The target is an addiction module antidote protein from Fibrobacteraceae.

Target sequence: MKSMKKRDAEVTDLDVADLLKTEEDVILLLEEALAANDPVLWQRCLEHAARSAGMAKIAKKAGLNRESLYKALKEDAHPRFDTVMRVLKAMGLKLVIAPCVAEKKTRYSAKRGGVKR

Starting binder: NKKIEKEIKKILRLEKAFLLVQIVEIKQEIKKSKNKEEKAQLEKSIIIIKKMIESDDRFYEKVMKILKEALQ

Structure prediction before any mutation:
């Protein structure tokens, strides 16, 4: 009871990884984060996605030790692109190339409380 | 068929994807903020968005159950 009440008052403890229930959630999160055109934001989303899949498991599949993976995905990190590709492959994902939607400034962005993309 | 089901899943999950990105952005704003009142307001926004996501998950589950039965 009191631990739940304390947790509810401390929203910084909210873990986005816990809200990612399916592979579909992960894919759509990463796609929507790319639409924001903010590499740091996308990297943060990738970190949450990797944690939802299990950091130790992803590190093993990517051929990285766990500490290296954790450091690579931190907010202030600048991972190499081949590292990013290995993490995505370890999560069972692949990159595909598609044309951009011409009208990127849609009403969806405006409805989300004025947050930039 | 499975192609139609897949596209309907994408449409229904778009709102959750936008809301999740907003949470990540707001948490980043909280880390940058030095104003306690601003932080408190941003934290309230996260709580609201989390509840919206939970509602979207319930709606999605209901719709997908109905669609799977109709497409079987």
């Amino acid at each position: 009871m009191k631990s739940m009440k304390k947790r509810d008052a401390e929203v910084t403890d909210l873990d986005v990884a816990d809200l990612l229930k399916t592979e579909e959630d992960v894919i759509l999160l990463l796609e929507e984060a790319l639409a924001a055109n903010d590499p740091v934001l996308w990297q943060r989303c990738l970190e949450h996605a990797a944690r939802s899949a299990g950091m130790a498991k992803i590190a093993k599949k990517a051929g990285l030790n766990r500490e290296s993976l954790y450091k690579a995905l931190k907010e202030d990190a600048h991972p190499r692109f081949d590292t990013v590709m290995r993490v995505l492959k370890a999560m069972g994902l692949k990159l595909v190339i598609a044309p951009c939607v011409a009208e990127k400034k849609t009403r969806y962005s405006a409805k989300r409380g004025g947050v930039k993309r | 068929n499975k192609k139609i089901e897949k596209e309907i899943k994408k449409i229904l999950r778009l709102e959750k994807a936008f809301l999740l990105v907003q949470i990540v952005e707001i948490k980043q704003e909280i880390k940058k903020s030095k104003n306690k009142e601003e932080k408190a307001q941003l934290e309230k926004s996260i709580i609201i968005i989390k509840k919206m996501i939970e509602s979207d998950d319930r709606f999605y589950e209901k719709v997908m159950k109905i669609l799977k039965e109709a497409l079987q």

All structures and binding effects described here are computed predictions, not laboratory measurements.

## Design 1

Binder Lys9 touches target Glu24, and binder Val24 sits against target Val16, Leu41 and Cys45. What is the expected outcome of leucine in place of Lys9 and threonine in place of Val24?

Prediction: Probably much weaker binding. No reliable pose emerges, perhaps because threonine brings a hydroxyl into a nonpolar patch. The starting binder remains the parent, which only an improvement replaces.

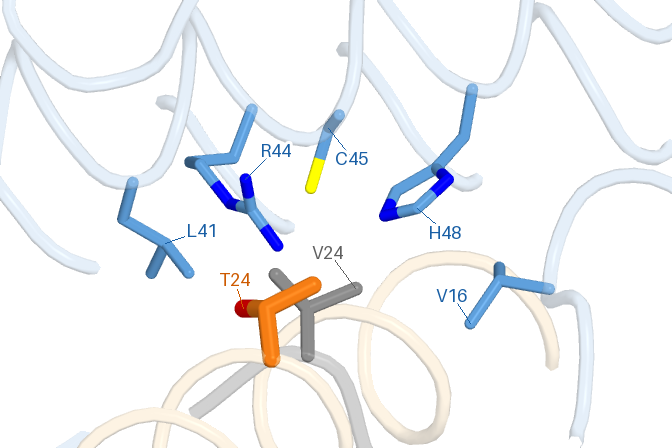
Threonine in place of Val24 near target Val16, Leu41 and Cys45, with the old side chain gray, the new orange and target residues blue. Only one of the repeated predictions is pictured each time, with dashes for its possible hydrogen bonds; the text counts only contacts that most of the models share.

## Design 2

Binder Lys16 bonds to target Asp25 and the Leu19 backbone, binder Ala17 touches target Leu28, and binder Val24 meets the nonpolar patch. Do arginines in place of Lys16 and Ala17, with leucine in place of Val24, make a weaker or stronger predicted partner?

Prediction: Far weaker, it appears. The binder cannot be placed confidently. Larger side chains may crowd the interface.

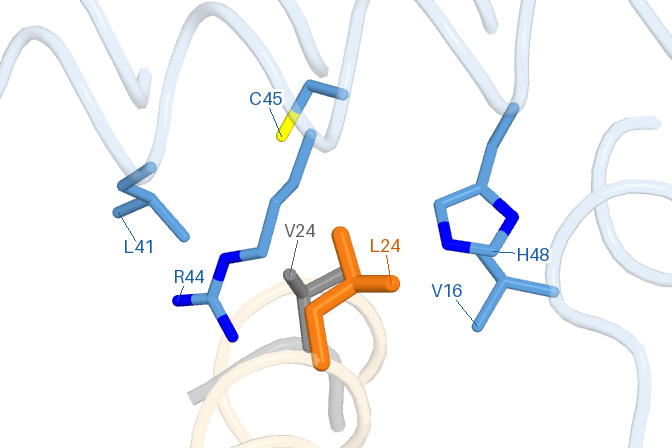
Leucine in place of Val24, with target Val16, Leu41 and Cys45.

## Design 3

Binder Lys16, Phe18, Leu20 and Glu25 contact target Asp25, Glu32, Leu19 and Leu41, respectively. Do arginine, tyrosine, proline and serine in their respective places damage modelled binding?

Prediction: They do, severely. No dependable pose results. Proline, a helix breaker, is a plausible but unproven cause.

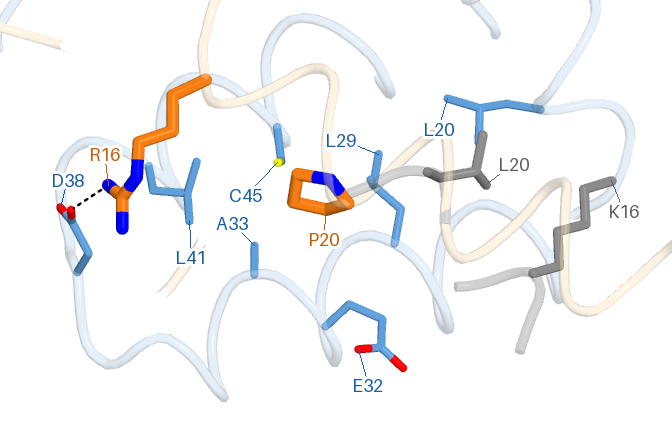
Proline in place of Leu20 and arginine in place of Lys16, with target Leu29, Glu32 and Leu41.

## Design 4

Binder Glu15 has no steady target contact, while binder Ile23 rests on target Leu14. Is binding expected to worsen with aspartate in place of Glu15 and lysine in place of Ile23?

Prediction: Yes, greatly. The pose is uncertain. Lysine may put charge into a hydrophobic contact, and aspartate may destabilize the helix.

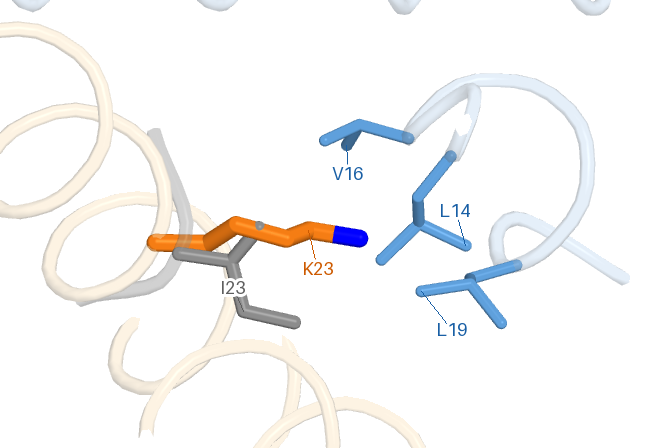
Lysine in place of Ile23, overlaid on the parent's pose by target Leu14, Val16 and Leu19.

## Design 5

Of binder Glu15, Leu19, Val21 and Gln22, only Val21 steadily touches the target, at Glu32 and Ala33. What do alanine, lysine, glutamine and arginine in their respective places do to the complex's predicted strength?

Prediction: They weaken it sharply. No trustworthy arrangement appears. Losing nonpolar Val21 may contribute, but the four effects cannot be separated.

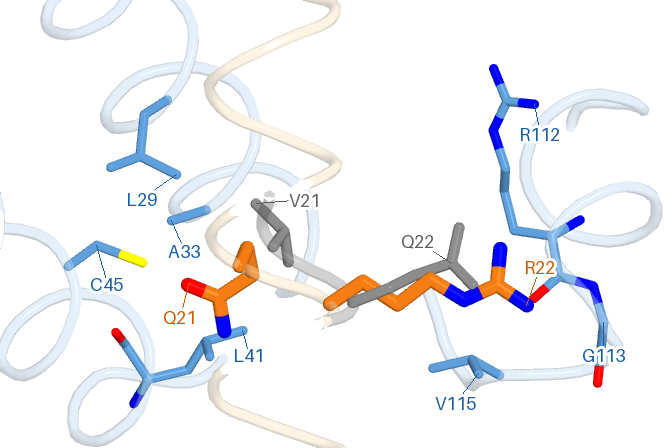
Glutamine and arginine in place of Val21 and Gln22, overlaid on the parent's pose by target Leu29, Ala33 and Leu41.

## Design 6

Binder Leu14 grazes target Leu28, and binder Lys31 pairs with target Glu75 near the target's positive Arg44. Is predicted binding better with alanine in place of Leu14 and arginine in place of Lys31?

Prediction: No, about the same. Alanine keeps the faint contact. Arginine stays near target Arg44 and loses the salt bridge, suggesting that this bridge matters little.

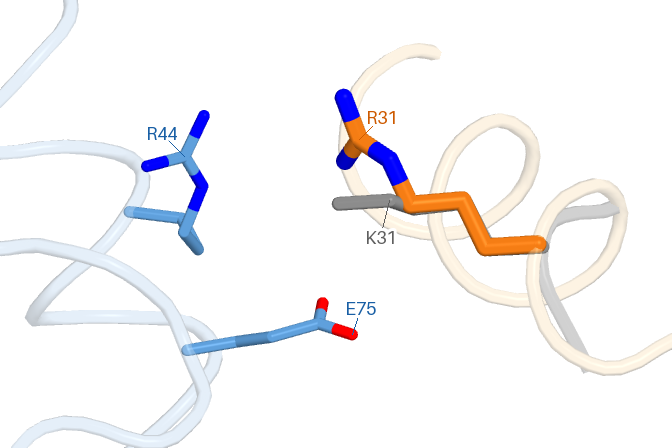
Arginine in place of Lys31, with target Arg44 and Glu75.

## Design 7

Binder Ala17 lies against target Leu28, and binder Ile46 brushes target Leu14. What is the expected outcome of threonine in place of Ala17 and asparagine in place of Ile46?

Prediction: Probably diminished binding. Threonine adds target Glu32 as a contact, and asparagine settles against target Leu14. Polar groups may suit these leucine surfaces poorly.

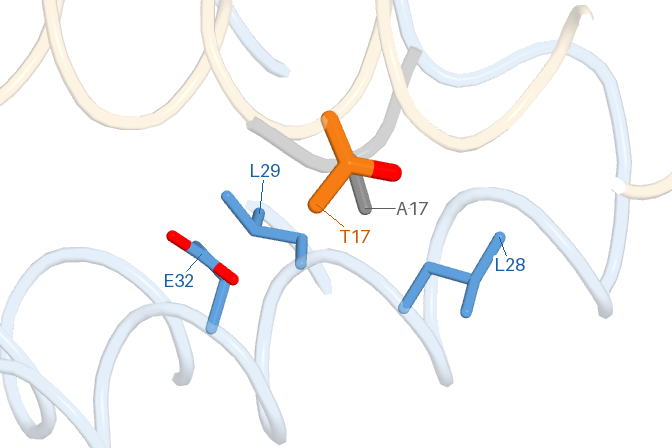
Threonine in place of Ala17, with target Leu28, Leu29 and Glu32.

## Design 8

Binder Lys27 hydrogen-bonds to the target's Leu14 backbone, and binder Ile47 touches target Val11. Do glutamine in place of Lys27 and alanine in place of Ile47 make a weaker or stronger predicted partner?

Prediction: Stronger, it appears. Glutamine keeps the bond and alanine only skims target Val11, so the contacts leave the gain unexplained. This design becomes the parent.

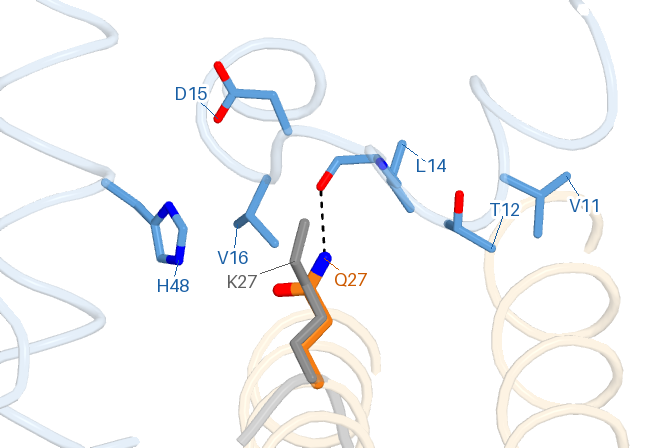
Glutamine in place of Lys27, with target Leu14, Val16 and His48.

## Design 9

Binder Phe18 touches target Glu32; binder Gln28 grazes target Val40, Leu41 and Arg44; binder Lys31 pairs with target Glu75; binder Gln41 has no steady partner. Do lysine, isoleucine, glutamate and aspartate in their respective places damage modelled binding?

Prediction: They don't; binding improves. Lysine keeps the contact with target Glu32, isoleucine meets target Leu41, and glutamate bridges to target Arg44, though near Glu75. Better packing and charge pairing may outweigh the loss of binder Gln27's hydrogen bond. All four changes carry forward.

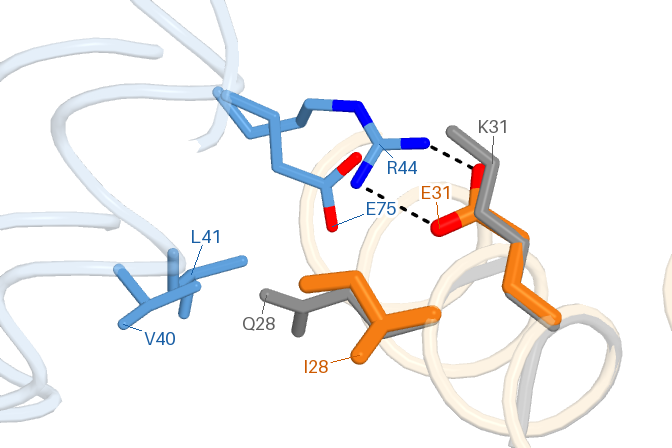
Isoleucine and glutamate in place of Gln28 and Lys31, with target Leu41, Arg44 and Glu75.

## Design 10

Binder Ile11 lacks steady contacts, while binder Arg13 touches target Glu24 and bridges to Asp25. Is binding expected to worsen with threonine in place of Ile11 and glutamine in place of Arg13?

Prediction: Yes, it worsens. Glutamine touches target Leu28 instead. Either the lost bridge or threonine's effect on the binder's fold could be responsible.

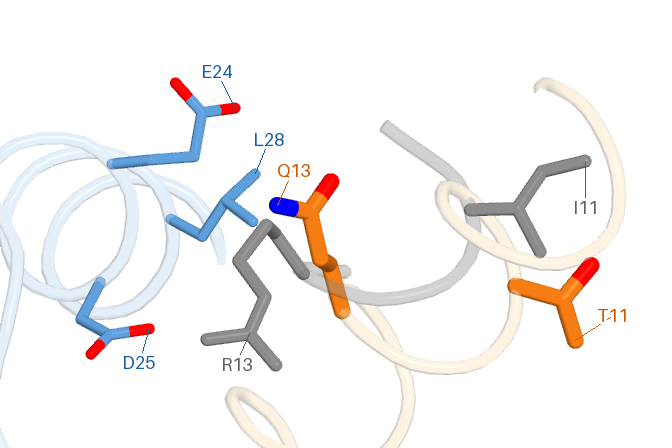
Glutamine and threonine in place of Arg13 and Ile11, with target Glu24, Asp25 and Leu28.

## Design 11

Binder Lys16 holds target Leu19 and Asp25, while binder Glu25 and Glu31 meet target Leu41 and Arg44. What do glutamine, leucine and serine in place of Lys16, Glu25 and Glu31 do to predicted binding?

Prediction: They weaken it. Leucine still touches target Leu41, but glutamine loses steady contact and serine merely brushes target Glu75. The lost polar bonds are the likely cost.

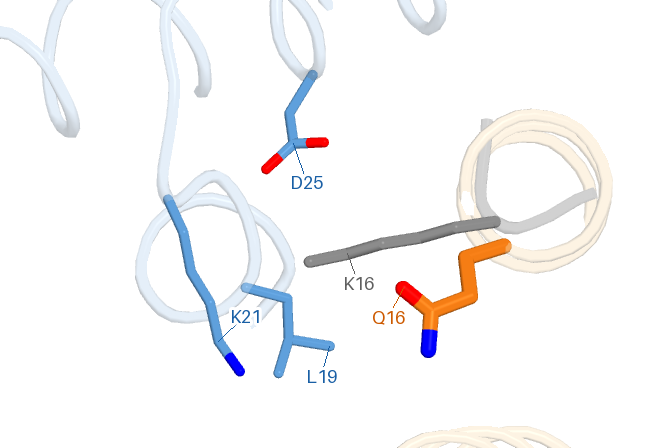
Glutamine in place of Lys16, with target Leu19, Lys21 and Asp25.

## Design 12

Binder Arg13 and Lys16 pair with target Asp25, binder Glu25 touches target Leu41, and binder Gln27 skims target Leu14, Val16 and His48. Is predicted binding better with tyrosine, glutamine, leucine and serine in their respective places?

Prediction: No, far worse. Tyrosine lies on target Glu24 and Leu28, leucine keeps its contact, glutamine has none, and serine grazes target Arg44. Losing both bridges to target Asp25 may explain the drop.

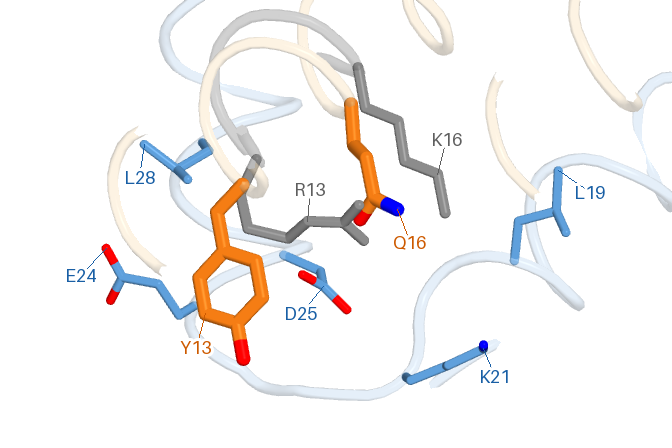
Tyrosine and glutamine in place of Arg13 and Lys16, with target Leu19, Glu24 and Asp25.

## Design 13

Binder Val21 touches target Glu32, Ala33 and Leu41, binder Glu31 pairs with target Arg44, and binder Leu71 has no steady partner. What is the expected outcome of threonine, lysine and asparagine in their respective places?

Prediction: Probably unchanged binding. Threonine retains only target Glu32. Lysine bridges to target Glu75 and binder Ile28 gains target Arg44, possibly compensating.

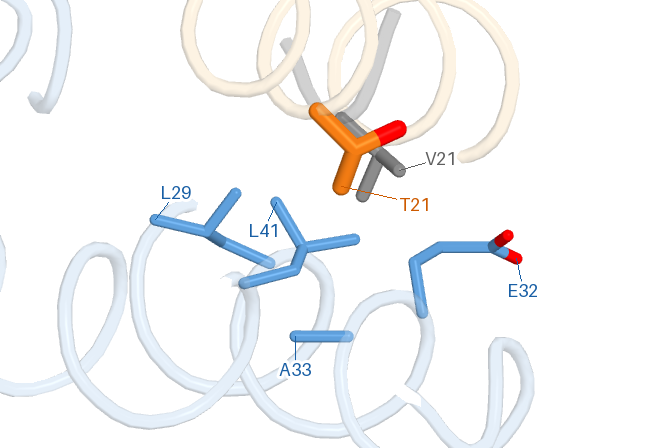
Threonine in place of Val21, with target Glu32, Ala33 and Leu41.

## Design 14

Binder Arg13 contacts target Glu24 and Asp25, while binder Leu19 lacks steady contacts. Do glutamate in place of Arg13 and methionine in place of Leu19 make a weaker or stronger predicted partner?

Prediction: Weaker, it appears. Methionine gains no contact. Glutamate loses the salt bridge and sits near target Glu24, which probably repels it.

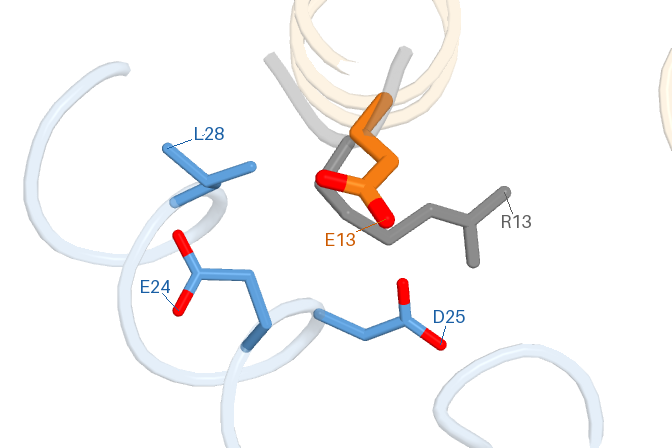
Glutamate in place of Arg13, with target Glu24, Asp25 and Leu28.

## Design 15

Binder Lys3, Glu5 and Leu71 make no lasting target contact. Do glutamate, leucine and asparagine in their respective places damage modelled binding?

Prediction: They don't; binding improves. The new residues make no steady contact either, so the interface offers no explanation. This design becomes the parent.

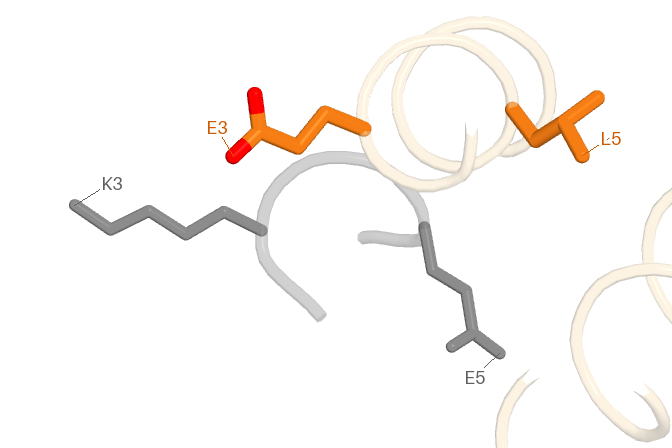
Glutamate and leucine in place of Lys3 and Glu5, with no target residue close enough to draw.

## Design 16

Binder Ile28 touches target Leu41 and Arg44, and binder Glu31 pairs with that arginine. Is binding expected to worsen with tyrosine in place of Ile28 and tryptophan in place of Glu31?

Prediction: No, it stays about equal. Tyrosine meets target Val40 and Arg44, and both rings reach target Glu75. This packing may offset binder Lys16 losing its salt bridge.

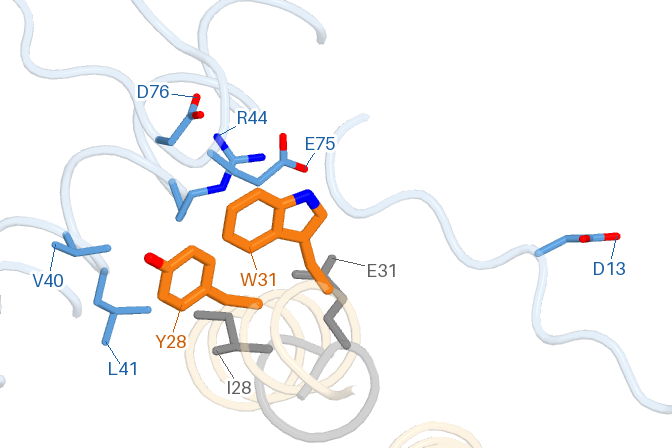
Tyrosine and tryptophan in place of Ile28 and Glu31, with target Val40, Arg44 and Glu75.

## Design 17

Binder Arg13 contacts target Glu24 and Asp25, and binder Val21 touches target Glu32, Ala33 and Leu41. What do glutamine in place of Arg13 and phenylalanine in place of Val21 do to the modelled complex?

Prediction: They strengthen it. Glutamine keeps only target Glu24, the ring adds target Leu29, Ala36 and Cys45, and binder Lys18 bridges to target Glu32. Fuller hydrophobic packing is the likely reason, although phenylalanine is not tested alone. Both changes carry forward.

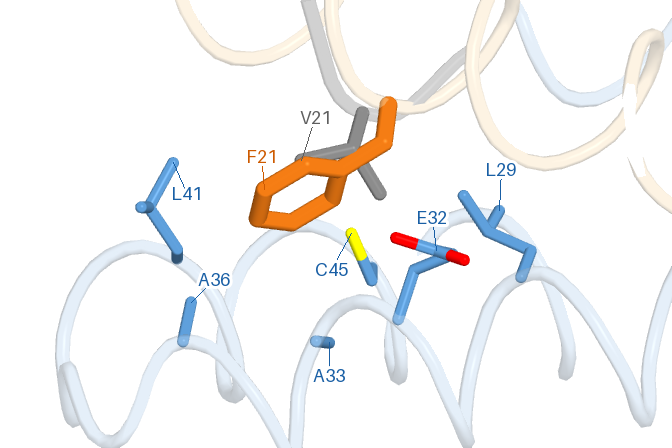
Phenylalanine in place of Val21, with target Leu29, Ala33, Ala36, Leu41 and Cys45.

## Design 18

Binder Glu25 rests on target Leu41, while binder Lys32 lacks a steady partner. Is predicted binding better with glutamine in place of Glu25 and asparagine in place of Lys32?

Prediction: No, about the same. Contacts are unchanged, suggesting that touching target Leu41 needs no charge.

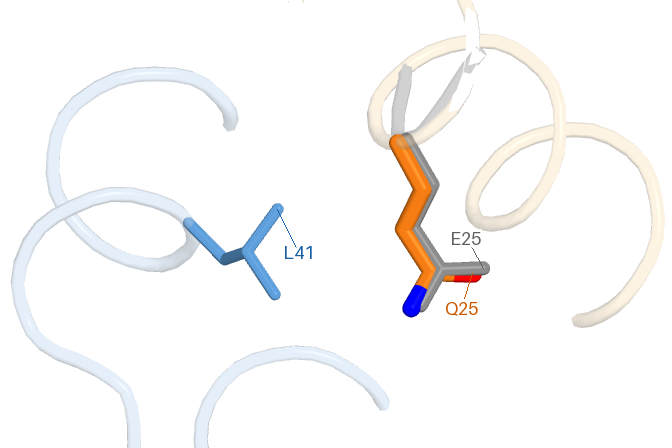
Glutamine in place of Glu25, with target Leu41.

## Design 19

Binder Gln13 touches target Glu24, and binder Ala47 skims target Val11. What is the expected outcome of histidine in place of Gln13 and glycine in place of Ala47?

Prediction: Probably diminished binding. Histidine touches target Thr22 and Glu24 and hydrogen-bonds to target Asp25, but glycine loses contact and may loosen the binder's second helix.

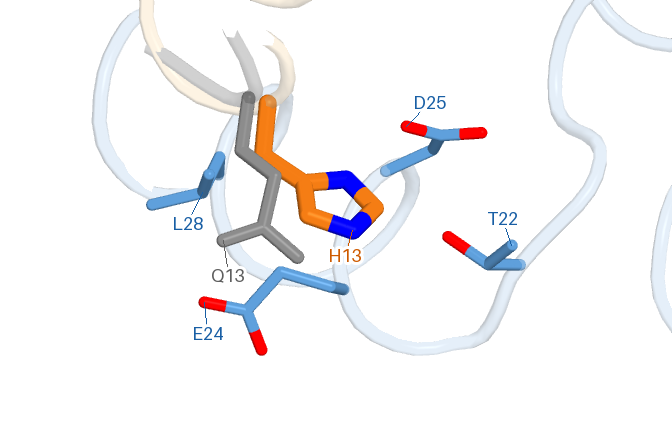
Histidine in place of Gln13, with target Thr22, Glu24 and Asp25.

## What the predictions favor

Design 17 is the best overall, with a confidently modelled interface and far better predicted binding than the start. It combines the changes of designs 8, 9, 15 and 17.

Final binder: NKEILKEIKKILQLEKAKLLFQIVEIQIEIEKSKNKEEKADLEKSIAIIKKMIESDDRFYEKVMKILKEANQ

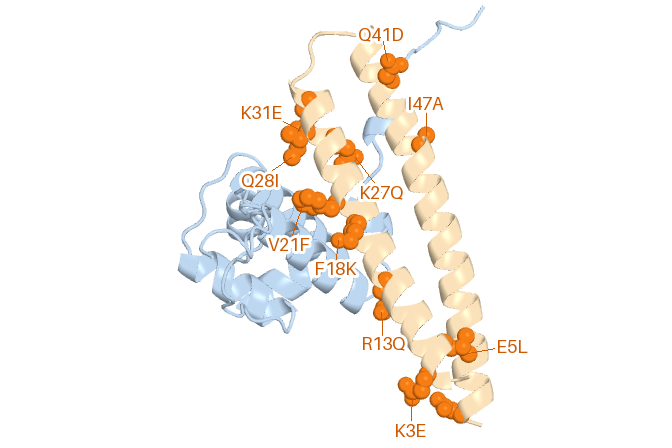
The final complex, with the target pale blue, the binder pale orange and changed side chains as orange spheres.

The predictions favor a nonpolar face on the binder's first helix: small Ala17, then Leu20, aromatic Phe21, Ile23, Val24 and Ile28. Together these cover target Leu14, Val16, Leu19, Leu28, Leu29, Leu41 and Cys45. The second helix adds contacts around target Val11 and Leu14.

Around this face, binder Lys16 and Lys18 pair with target Asp25 and Glu32, binder Glu31 pairs with target Arg44, and binder Lys16 and Gln27 bond to the target's backbone. Binder position 31 appears tolerant, and position 25 accepts glutamate or glutamine.

On the binder, the predictions disfavor negative charge at 13, replacing Lys16, enlarging Ala17, proline at 20, lysine at 23, threonine or leucine at 24, and glycine at 47. Each warning is an inference from designs carrying several changes at once.